Q: How does an antibody grip a surface where acidic and basic side chains lie among greasy ones, across helices and loops? That is the problem at this site on a YCII-related domain-containing protein from Coemansia.

The target is: MSAEAASPPSSAADDVPKKTFVVIVSDFKDAEALNRRLSVRQMHLAEATNRRKKGSLVSGGAILDSHDDGKMVGSALVMRADSKEQIIEMLMSDPYTMGKAWDLDTVQIYPYVEADF

The starting antibody Fv is: VH: DVQLQESGPSLVKPSQTLSLTCSVTGDSINSPMYSWIRKFPGNRLEYMGYVSINGSPSYNPSLKSRISITRDTSKNQYYLDLNSVTTEDTATYYCANGALGYWGQGTLVTVSA VL: DIVLTQSPATLSVTPGNSVSLSCRASQSRRYDLHWYQQKSHESPRLLIKAGTVRDSGIPSRFSGSGSGTDFTLSINSVETEDFGMYFCQQDEGWIATFGGGTKLEIK

Here is the predicted structure of the unmutated complex.
Amino acid sequence: MSAEAASPPSSAADDVPKKTFVVIVSDFKDAEALNRRLSVRQMHLAEATNRRKKGSLVSGGAILDSHDDGKMVGSALVMRADSKEQIIEMLMSDPYTMGKAWDLDTVQIYPYVEADF
Amino acid sequence: DVQLQESGPSLVKPSQTLSLTCSVTGDSINSPMYSWIRKFPGNRLEYMGYVSINGSPSYNPSLKSRISITRDTSKNQYYLDLNSVTTEDTATYYCANGALGYWGQGTLVTVSA
Amino acid sequence: DIVLTQSPATLSVTPGNSVSLSCRASQSRRYDLHWYQQKSHESPRLLIKAGTVRDSGIPSRFSGSGSGTDFTLSINSVETEDFGMYFCQQDEGWIATFGGGTKLEIK
């Protein structure tokens, strides 16, 4: 099951379906940024696995500067949360932010709907 | 549930090396990095540098290679060495995690003859 | 180089009144603007992340707003435990940089 189908709403407001977002973030541009990213990548993947299990991460991957032996320069994610503020909080607690790989000033967060096909 | 505690001398003479230890405890002791920050008299804060979980450090250029940040994973300790201190290095020194959300209590270091 | 300018340097207030503290960045910031409180003899405490997001456990009387170059920390109905220093923070590259602070003191 690659995407969560829309759940029927419950009868109460406290069971509102989560919202889906596309998130794009660049790494810092200094010469050490890739080394910092690589140093915490295992921690990041562990957190990503936990978020996928909880349903707050749908998919994710590294943005490359080239398809030909390209270096990782950022991340693209599809995430679920109740609000954009919760997305920001998840990004700020991520090992890539805490390890100074992601430059959060570059982050773009878009409301998103998955196509059903 | 990470706790950080700075320790070291409170008085250092000019031209000596200031050496501090950050001891980390709690369930989440394997943070991506740990940082050192100092606060001067007059409330100016300066980020000094970090050491990453893999042991790689980086330093604020303002410290002109006087600084070394290292770790001992067996002790969950992180170290700051600042060489050739002057009275202008008098400050309260803090360790913190990489996101600066968890800080130690701070330790005042006075550089005086 | 990005400079954070906080104003006023000192703000006197009677408990129960509301205040706003200003942080101006010399270049536009999106999410890389954070607020800290530091009371006498304590370490800095993270209050507001990314301009608007309260850190866990921060009372709702604290709020952050603003965008671009102008950011505001608001404290609705100041309490006696709120007196102390307030700093804004952003990153120049990977290096955290801080404003000069605003001292909040009892009137």
């Amino acid at each position: 099951m690659s995407a969560e189908a829309a759940s029927p709403p419950s009868s109460a407001a406290d069971d509102v379906p989560k919202k889906t977002f596309v998130v794009i973030v660049s790494d810092f541009k200094d010469a050490e940024a890739l080394n910092r990213r690589l140093s915490v990548r295992q921690m990041h993947l562990a957190e990503a696995t936990n978020r996928r299990k909880k349903g707050s991460l749908v998919s994710g991957g590294a943005i490359l500067d080239s398809h030909d032996d390209g270096k990782m320069v950022g991340s693209a994610l599809v995430m679920r949360a109740d609000s954009k503020e919760q997305i920001i909080e998840m990004l700020m607690s991520d090992p890539y932010t805490m390890g100074k790989a992601w430059d959060l000033d570059t982050v773009q967060i878009y409301p998103y709907v998955e196509a059903d096909f | 549930d990470v706790q950080l505690q700075e320790s070291g001398p409170s008085l250092v003479k000019p031209s000596q090396t200031l050496s501090l230890t950050c001891s980390v405890t709690g369930d989440s002791i394997n943070s991506p990095m740990y940082s050192w920050i100092r606060k001067f008299p007059g409330n100016r804060l300066e980020y000094m540098g970090y050491v990453s979980i893999n042991g790689s450090p980086s330093y604020n250029p303002s410290l002109k290679s006087r600084i070394s940040i290292t770790r001992d994973t067996s002790k969950n300790q992180y170290y700051l060495d600042l060489n050739s201190v002057t009275t202008e290095d008098t400050a309260t020194y803090y360790c913190a995690n990489g996101a600066l959300g968890y800080w130690g209590q701070g330790t005042l270091v006075t550089v005086s003859a | 180089d990005i400079v954070l300018t906080q104003s006023p340097a000192t703000l006197s207030v009677t408990p129960g009144n509301s205040v706003s503290l200003s942080c101006r960045a010399s270049q536009s910031r999106r999410y890389d603007l954070h607020w800290y409180q530091q009371k006498s003899h304590e370490s800095p405490r993270l209050l507001i992340k990314a301009g608007t997001v309260r850190d866990s456990g921060i009372p709702s009387r604290f709020s952050g707003s603003g965008s671009g170059t102008d950011f505001t920390l608001s404290i609705n109905s100041v309490e006696t435990e709120d007196f102390g220093m307030y700093f804004c923070q952003q990153d120049e590259g990977w290096i955290a940089t801080f404003g000069g602070g605003t001292k909040l003191e009892i009137k």

A: It has to cover nonpolar patches while giving polar groups partners in place of water. The structures here are computed, and so is every verdict on binding; none is measured. HC and LC mark the antibody's heavy and light chains, each numbered sequentially. Each trial edits the template, meaning the best design so far.

Q: In CDR-L1, LC Tyr31 rests against target Lys84, Ile88 and Val107, hydrogen-bonding to Lys84 and, through its backbone, to Asp105. Which direction does predicted affinity move with LC Y31K?

A: Sharply downward, and the variant cannot be placed reliably on the target. A flexible, charged lysine is probably a poor substitute for a ring lying against isoleucine and valine.

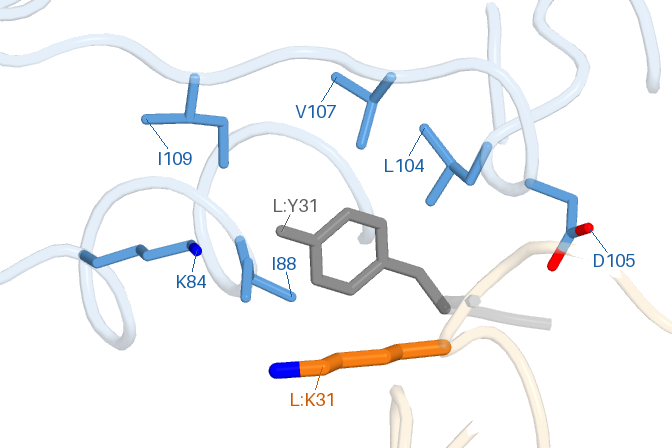
LC Y31K laid onto the template's pose, with the old side chain gray, the new one orange, and target residues including Lys84, Ile88 and Val107 blue. Throughout, dashed lines are the polar contacts of just the one model drawn; some don't hold up in repeat predictions, and the text doesn't count them.

Q: LC Y31A cuts that same ring back to a methyl group. Pick the word for its predicted binding: stronger or weaker?

A: Much weaker, again with no dependable pose. Alanine could still offer the backbone hydrogen bond, so the loss suggests that the side chain itself matters.

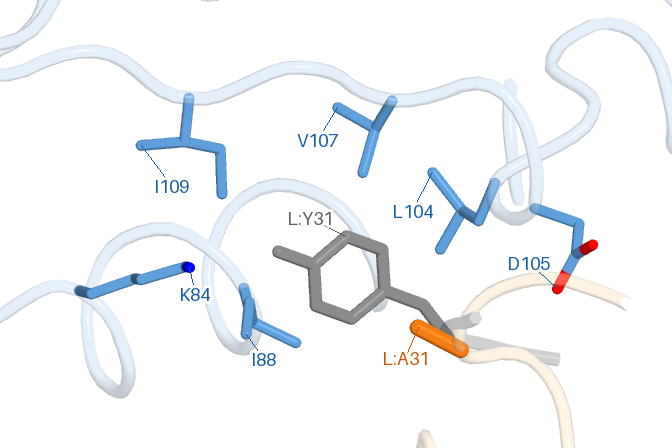
LC Y31A laid onto the template's pose, near target Lys84, Ile88 and Val107.

Q: HC Met33, in CDR-H1, lies against target Gly99 and Lys100. Can you tell me how modelled binding shifts, if at all, with HC M33W?

A: It shifts far downward. There is no trustworthy pose to read contacts from, but a rigid indole may not fit where the slender methionine does.

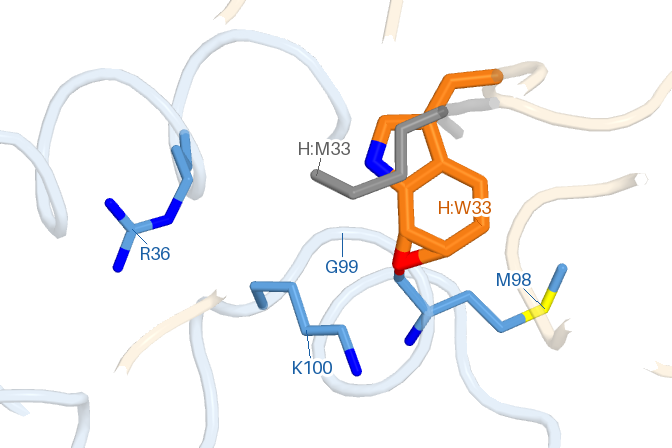
HC M33W with target Arg36, Met98, Gly99 and Lys100.

Q: LC His34, in CDR-L1, contacts target Met92. Does LC H34K compromise recognition of the target?

A: Yes, predicted recognition is compromised. The lysine only grazes Met92. LC Ala50 picks up that methionine, but LC Arg30 loses its packing against target Asp105, as does LC Tyr31 against target Lys84. A compact ring likely suits this nonpolar neighbour better than a charge does.

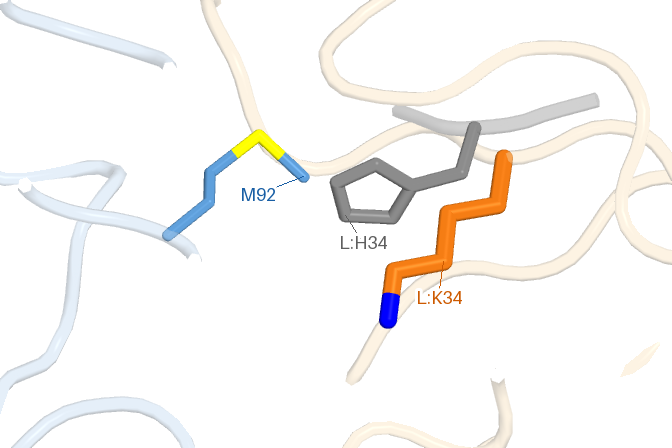
LC H34K beside target Met92.

Q: LC Ser28, also in CDR-L1, just brushes target Asp105. Which way does expected affinity move with LC S28D?

A: Steeply downward, leaving no reliable pose. So marginal a contact hardly explains that. Possibly the added acid repels Asp105 or distracts LC Arg29, which forms a salt bridge with it.

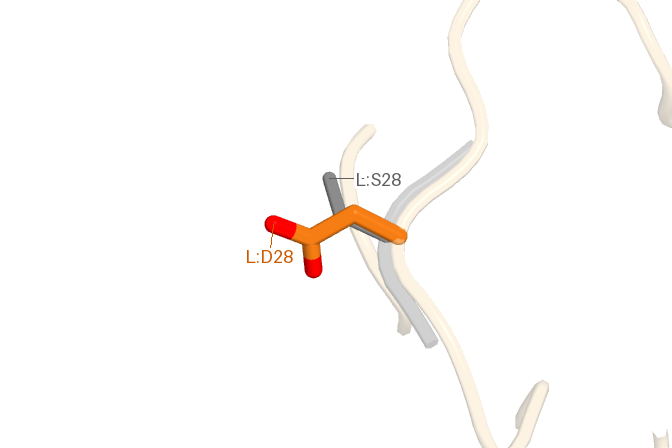
LC S28D laid onto the template's pose, with no target residue close enough to be drawn.

Q: In the same loop, LC Arg30 leans on target Asp105, bonds to it through its own backbone, and hydrogen-bonds to the backbone of target Val107. Is predicted binding stronger or weaker with LC R30D?

A: Far weaker, and the arrangement of the complex becomes uncertain. Aspartate probably lacks the reach to Val107, and it brings negative charge toward Asp105.

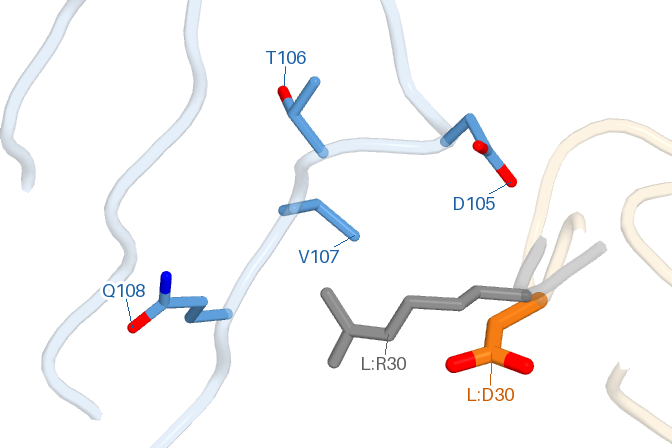
LC R30D with target Asp105, Thr106, Val107 and Gln108.

Q: LC R30I puts an uncharged residue in place of that arginine by target Asp105 and Val107. How does computed binding shift, if at all?

A: It shifts far downward, with no convincing pose. Repulsion therefore cannot explain both edits. Each removes a long, positive hydrogen-bond donor, which is plausibly what this spot needs.

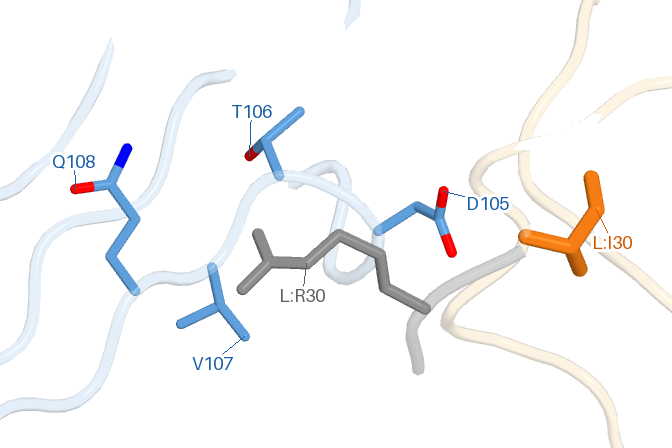
LC R30I laid onto the template's pose, near target Asp105 and Val107.

Q: LC Asp32, in CDR-L1, makes a backbone hydrogen bond to target Asp105 and sits against it, acid beside acid. Does LC D32N compromise recognition?

A: No, predicted recognition improves, and this becomes the template. LC Asn32 keeps the backbone bond and packing, and adds a hydrogen bond to target Asp103. The amide likely relieves repulsion while offering a donor in nearly the same shape.

Elsewhere, LC Tyr31 trades target Lys84 for Leu104, LC Arg30 bonds to the backbone of target Asp105, and HC Pro32 reaches target Gly99. LC Lys49 loses its salt bridge to target Glu89.

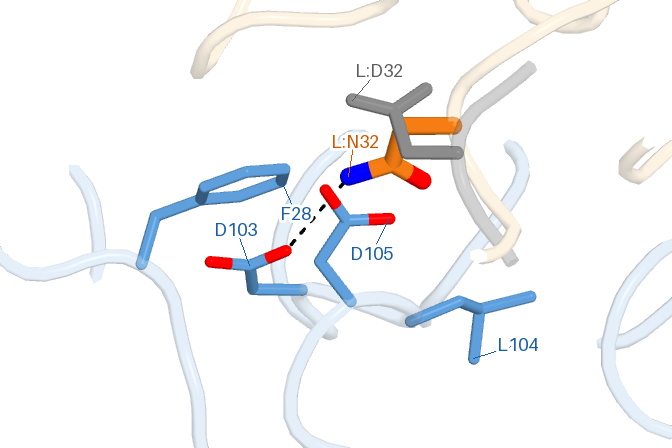
LC D32N with target Phe28, Asp103, Leu104 and Asp105.

Q: LC Tyr31 now lies on target Ile88, Leu104 and Val107, its backbone still bonded to Asp105. Which direction does predicted affinity move with LC Y31R?

A: Downward. Arginine keeps those contacts and LC Val53 gains target Ile88, but HC Pro32 leaves target Gly99 and HC Ile53 leaves target Met43. Touching the same residues need not mean suiting them: this greasy patch probably prefers a neutral ring.

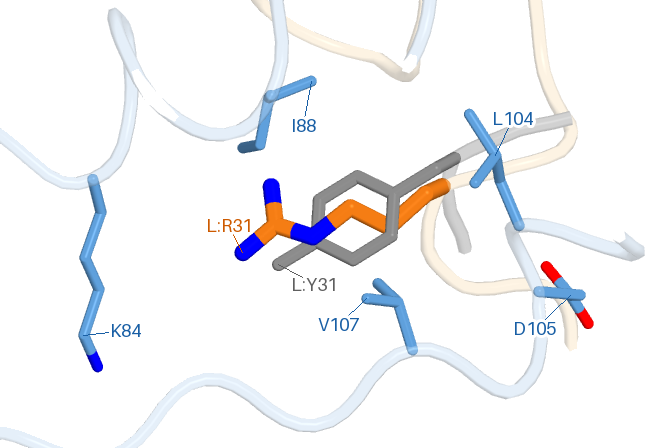
LC Y31R with target Ile88, Leu104, Asp105 and Val107.

Q: HC Ser52, in CDR-H2, scarcely reaches target Ser39. Pick the word for modelled binding with HC S52K: stronger or weaker?

A: Weaker. The lysine meets target Arg36, while HC Pro32 loses target Pro95 and HC Asn54 loses target Ser39. The longer chain may disturb its neighbours, and a contact with another basic residue seems poor compensation.

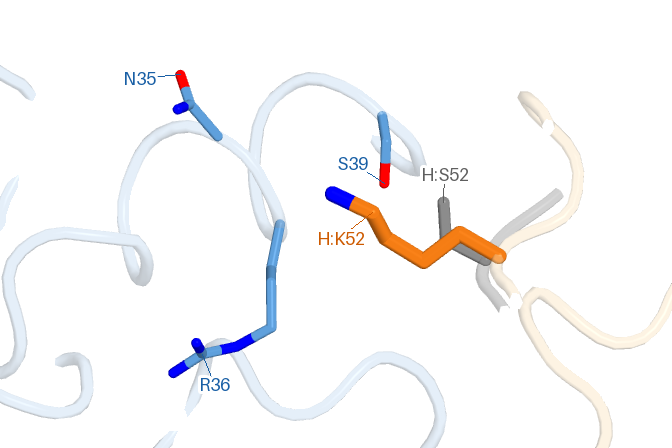
HC S52K with target Asn35, Arg36 and Ser39.

Q: LC Asn32 bonds to target Asp103 and Asp105 and rests on the latter. Can you say how expected binding shifts, if at all, with LC N32H?

A: It shifts downward. Histidine retains those contacts, adds packing against target Asp103 and Leu104, and bonds to the backbones of Leu104 and Asp105. The contacts do not explain the decline, though fitting a ring here may carry a cost.

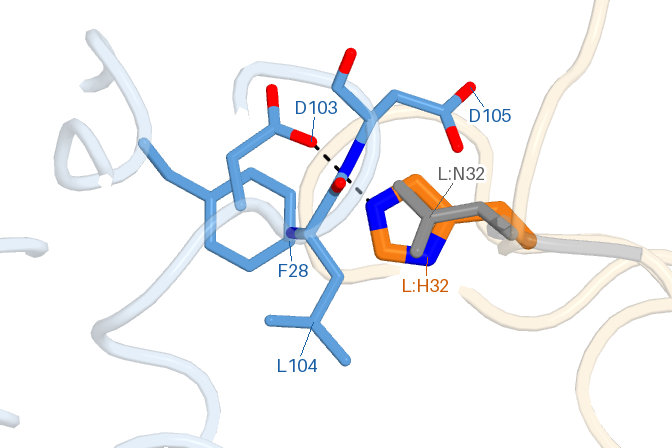
LC N32H with target Phe28, Asp103, Leu104 and Asp105.

Q: HC Ile53, in CDR-H2, touches target Met43. Does HC I53V compromise recognition?

A: No, predicted recognition is essentially unaffected, and the template keeps isoleucine. Valine still reaches Met43 and also meets target Ser39, so a smaller branched hydrocarbon appears to do the same job.

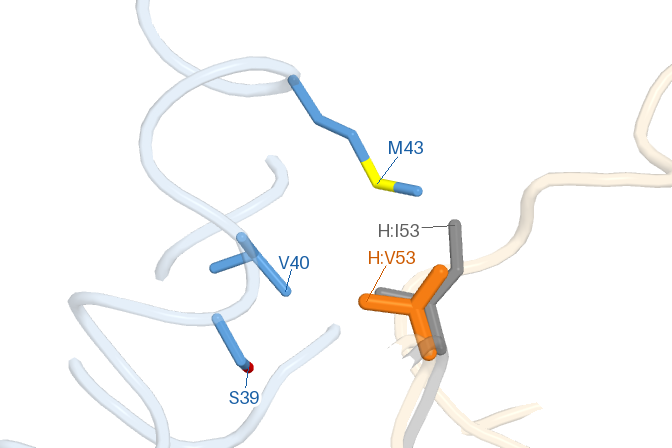
HC I53V with target Ser39, Val40 and Met43.

Q: LC N32F replaces the amide beside target Asp103 and Asp105 with a phenyl ring. Which way does computed affinity move?

A: Far downward, with no credible pose. Phenylalanine's side chain cannot hydrogen-bond to Asp103. Taken with histidine, it suggests that this position favors something small and polar.

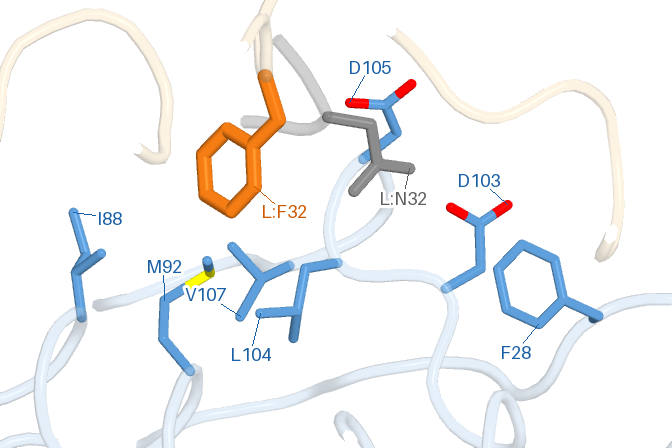
LC N32F with target residues including Phe28, Asp103, Leu104 and Asp105.

Q: LC Y31W offers a different aromatic where tyrosine covers target Ile88, Leu104 and Val107. Is predicted binding stronger or weaker?

A: Much weaker, and no placement can be trusted. Aromatic character alone seems insufficient. With smaller, charged and bulkier replacements all behind it, tyrosine probably has the size and shape this patch accepts.

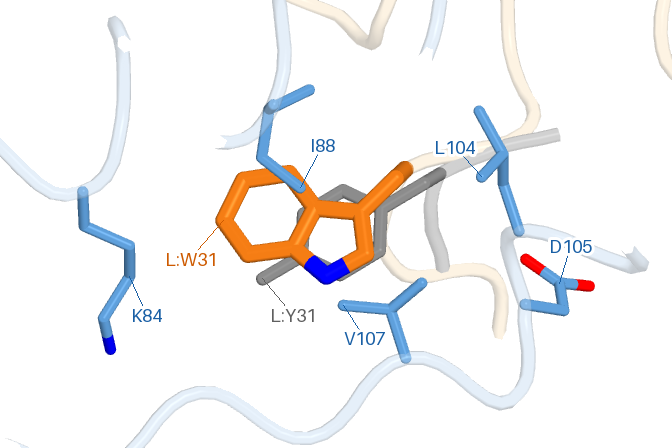
LC Y31W with target Lys84, Ile88, Leu104 and Val107.

Q: In the template, LC Trp94 of CDR-L3 lies against target Arg36 and Lys100. How does modelled binding shift, if at all, with LC W94R?

A: It shifts upward, and the edit joins LC D32N in the template. The arginine settles against target Asp30 instead. HC Tyr50 gains target Lys100 and HC Ile53 gains target Ser39, while LC His34 loses target Met92. A positive charge near Asp30 may help, although no salt bridge is predicted there.

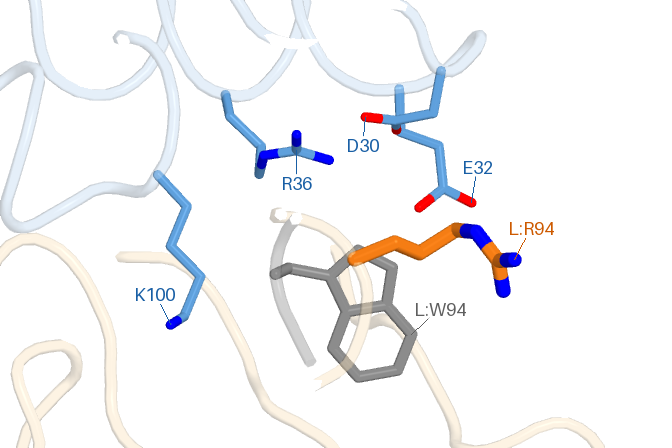
LC W94R with target Asp30, Glu32, Arg36 and Lys100.

Q: Next door, LC Gly93 has only glancing contact with target Phe28, Arg36 and Lys100. Does LC G93A compromise recognition?

A: No, predicted recognition improves, so the template takes this edit too. Alanine nestles against target Phe28 and Asp30. LC His34 regains target Met92, HC Ala99 meets target Met98, and the backbone of LC Glu92 bonds to target Lys100. The methyl group plausibly fills a small gap and steadies the loop.

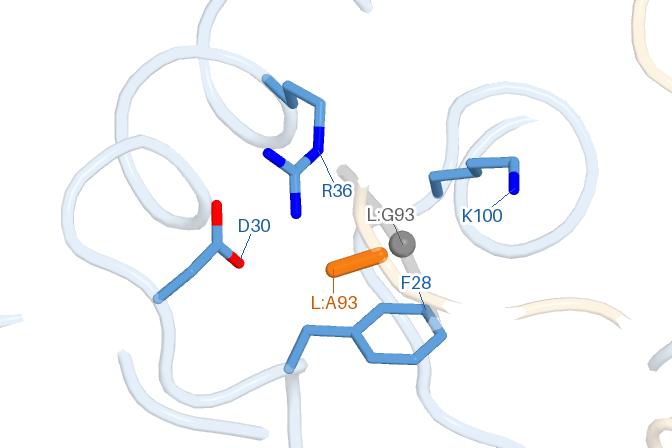
LC G93A with target Phe28, Asp30, Arg36 and Lys100.

Q: LC Arg54, in CDR-L2, skims target Glu89. Which direction does expected affinity move with LC R54Y?

A: Downward. Tyrosine finds no lasting contact, LC His34 loses target Met92, and LC Val53 loses target Glu89. A positive charge may help hold this edge near the glutamate without a close pairing.

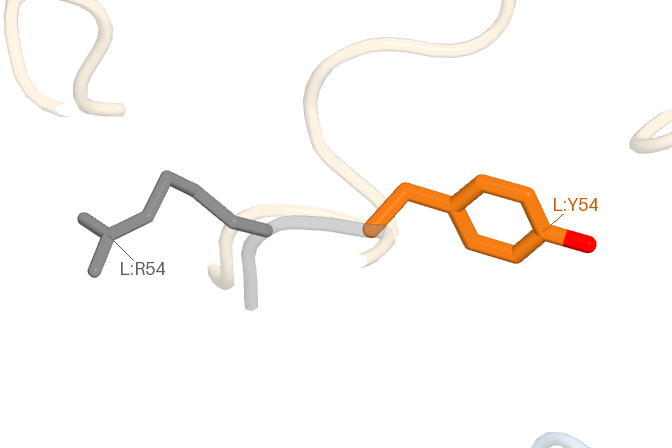
LC R54Y, with no target residue close enough to be drawn.

Q: LC R54K puts lysine in place of that arginine near target Glu89. Is predicted binding stronger or weaker?

A: Neither; it is predicted to be about equal, and the template keeps arginine. Lysine makes no persistent contact either, which fits the idea that charge matters here more than direct touch.

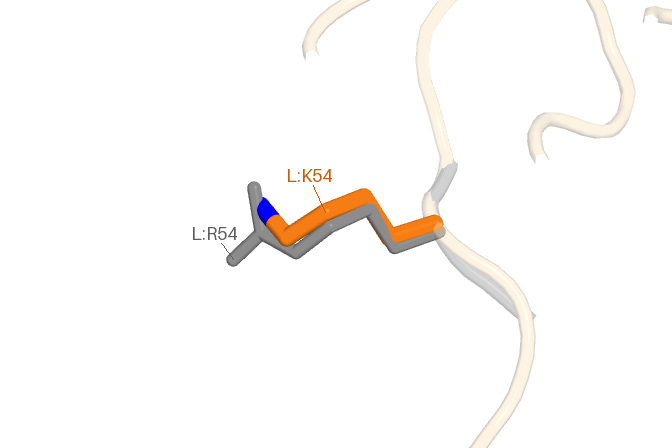
LC R54K, with no target residue near enough to be drawn.

Q: Which design comes out best overall?

A: The one carrying LC D32N, G93A and W94R. Its predicted binding is far better than the starting design's, and its interface is modelled with confidence.

Its sequence is: VH: DVQLQESGPSLVKPSQTLSLTCSVTGDSINSPMYSWIRKFPGNRLEYMGYVSINGSPSYNPSLKSRISITRDTSKNQYYLDLNSVTTEDTATYYCANGALGYWGQGTLVTVSA VL: DIVLTQSPATLSVTPGNSVSLSCRASQSRRYNLHWYQQKSHESPRLLIKAGTVRDSGIPSRFSGSGSGTDFTLSINSVETEDFGMYFCQQDEARIATFGGGTKLEIK

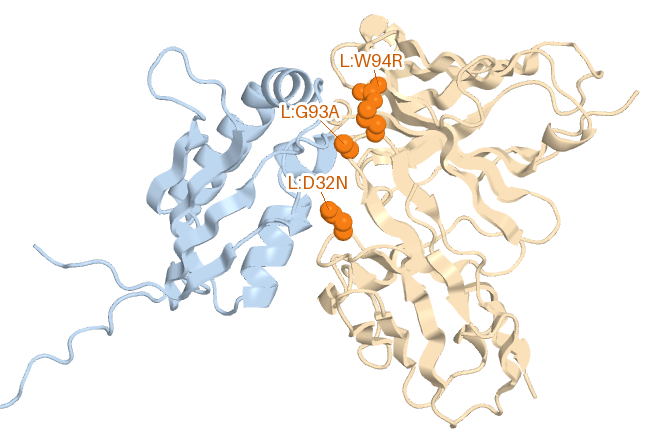
The whole final complex, with the target pale blue, the binder pale orange, and side chains that differ from the start as orange spheres.

Q: What does this target want from a binder?

A: The predictions favor a CDR-L1 built around target Asp105. LC Arg29 supplies a salt bridge, LC Arg30 reaches the backbone of target Val107, and LC Tyr31 covers target Ile88, Leu104 and Val107. Beside them, a small neutral amide, LC Asn32, bonds to target Asp103 and Asp105.

In CDR-L3, they favor alanine at LC 93 against target Phe28 and arginine at LC 94 by target Asp30, despite its nearness to target Arg36. Target Lys100 takes a salt bridge from LC Asp91 and backbone bonds from LC Glu92 and Ile95. HC Pro32, Met33 and Tyr50 and LC His34 provide packing. Isoleucine or valine serves at HC 53, and arginine or lysine at LC 54.

They disfavor acids at LC 28, 30 and 32, rings at LC 32, tyrosine at LC 54, tryptophan at HC 33, lysine at HC 52 or LC 34, and every replacement tried for LC Arg30 or Tyr31. Across this site, they favor a match in size and charge over simply touching more of the target.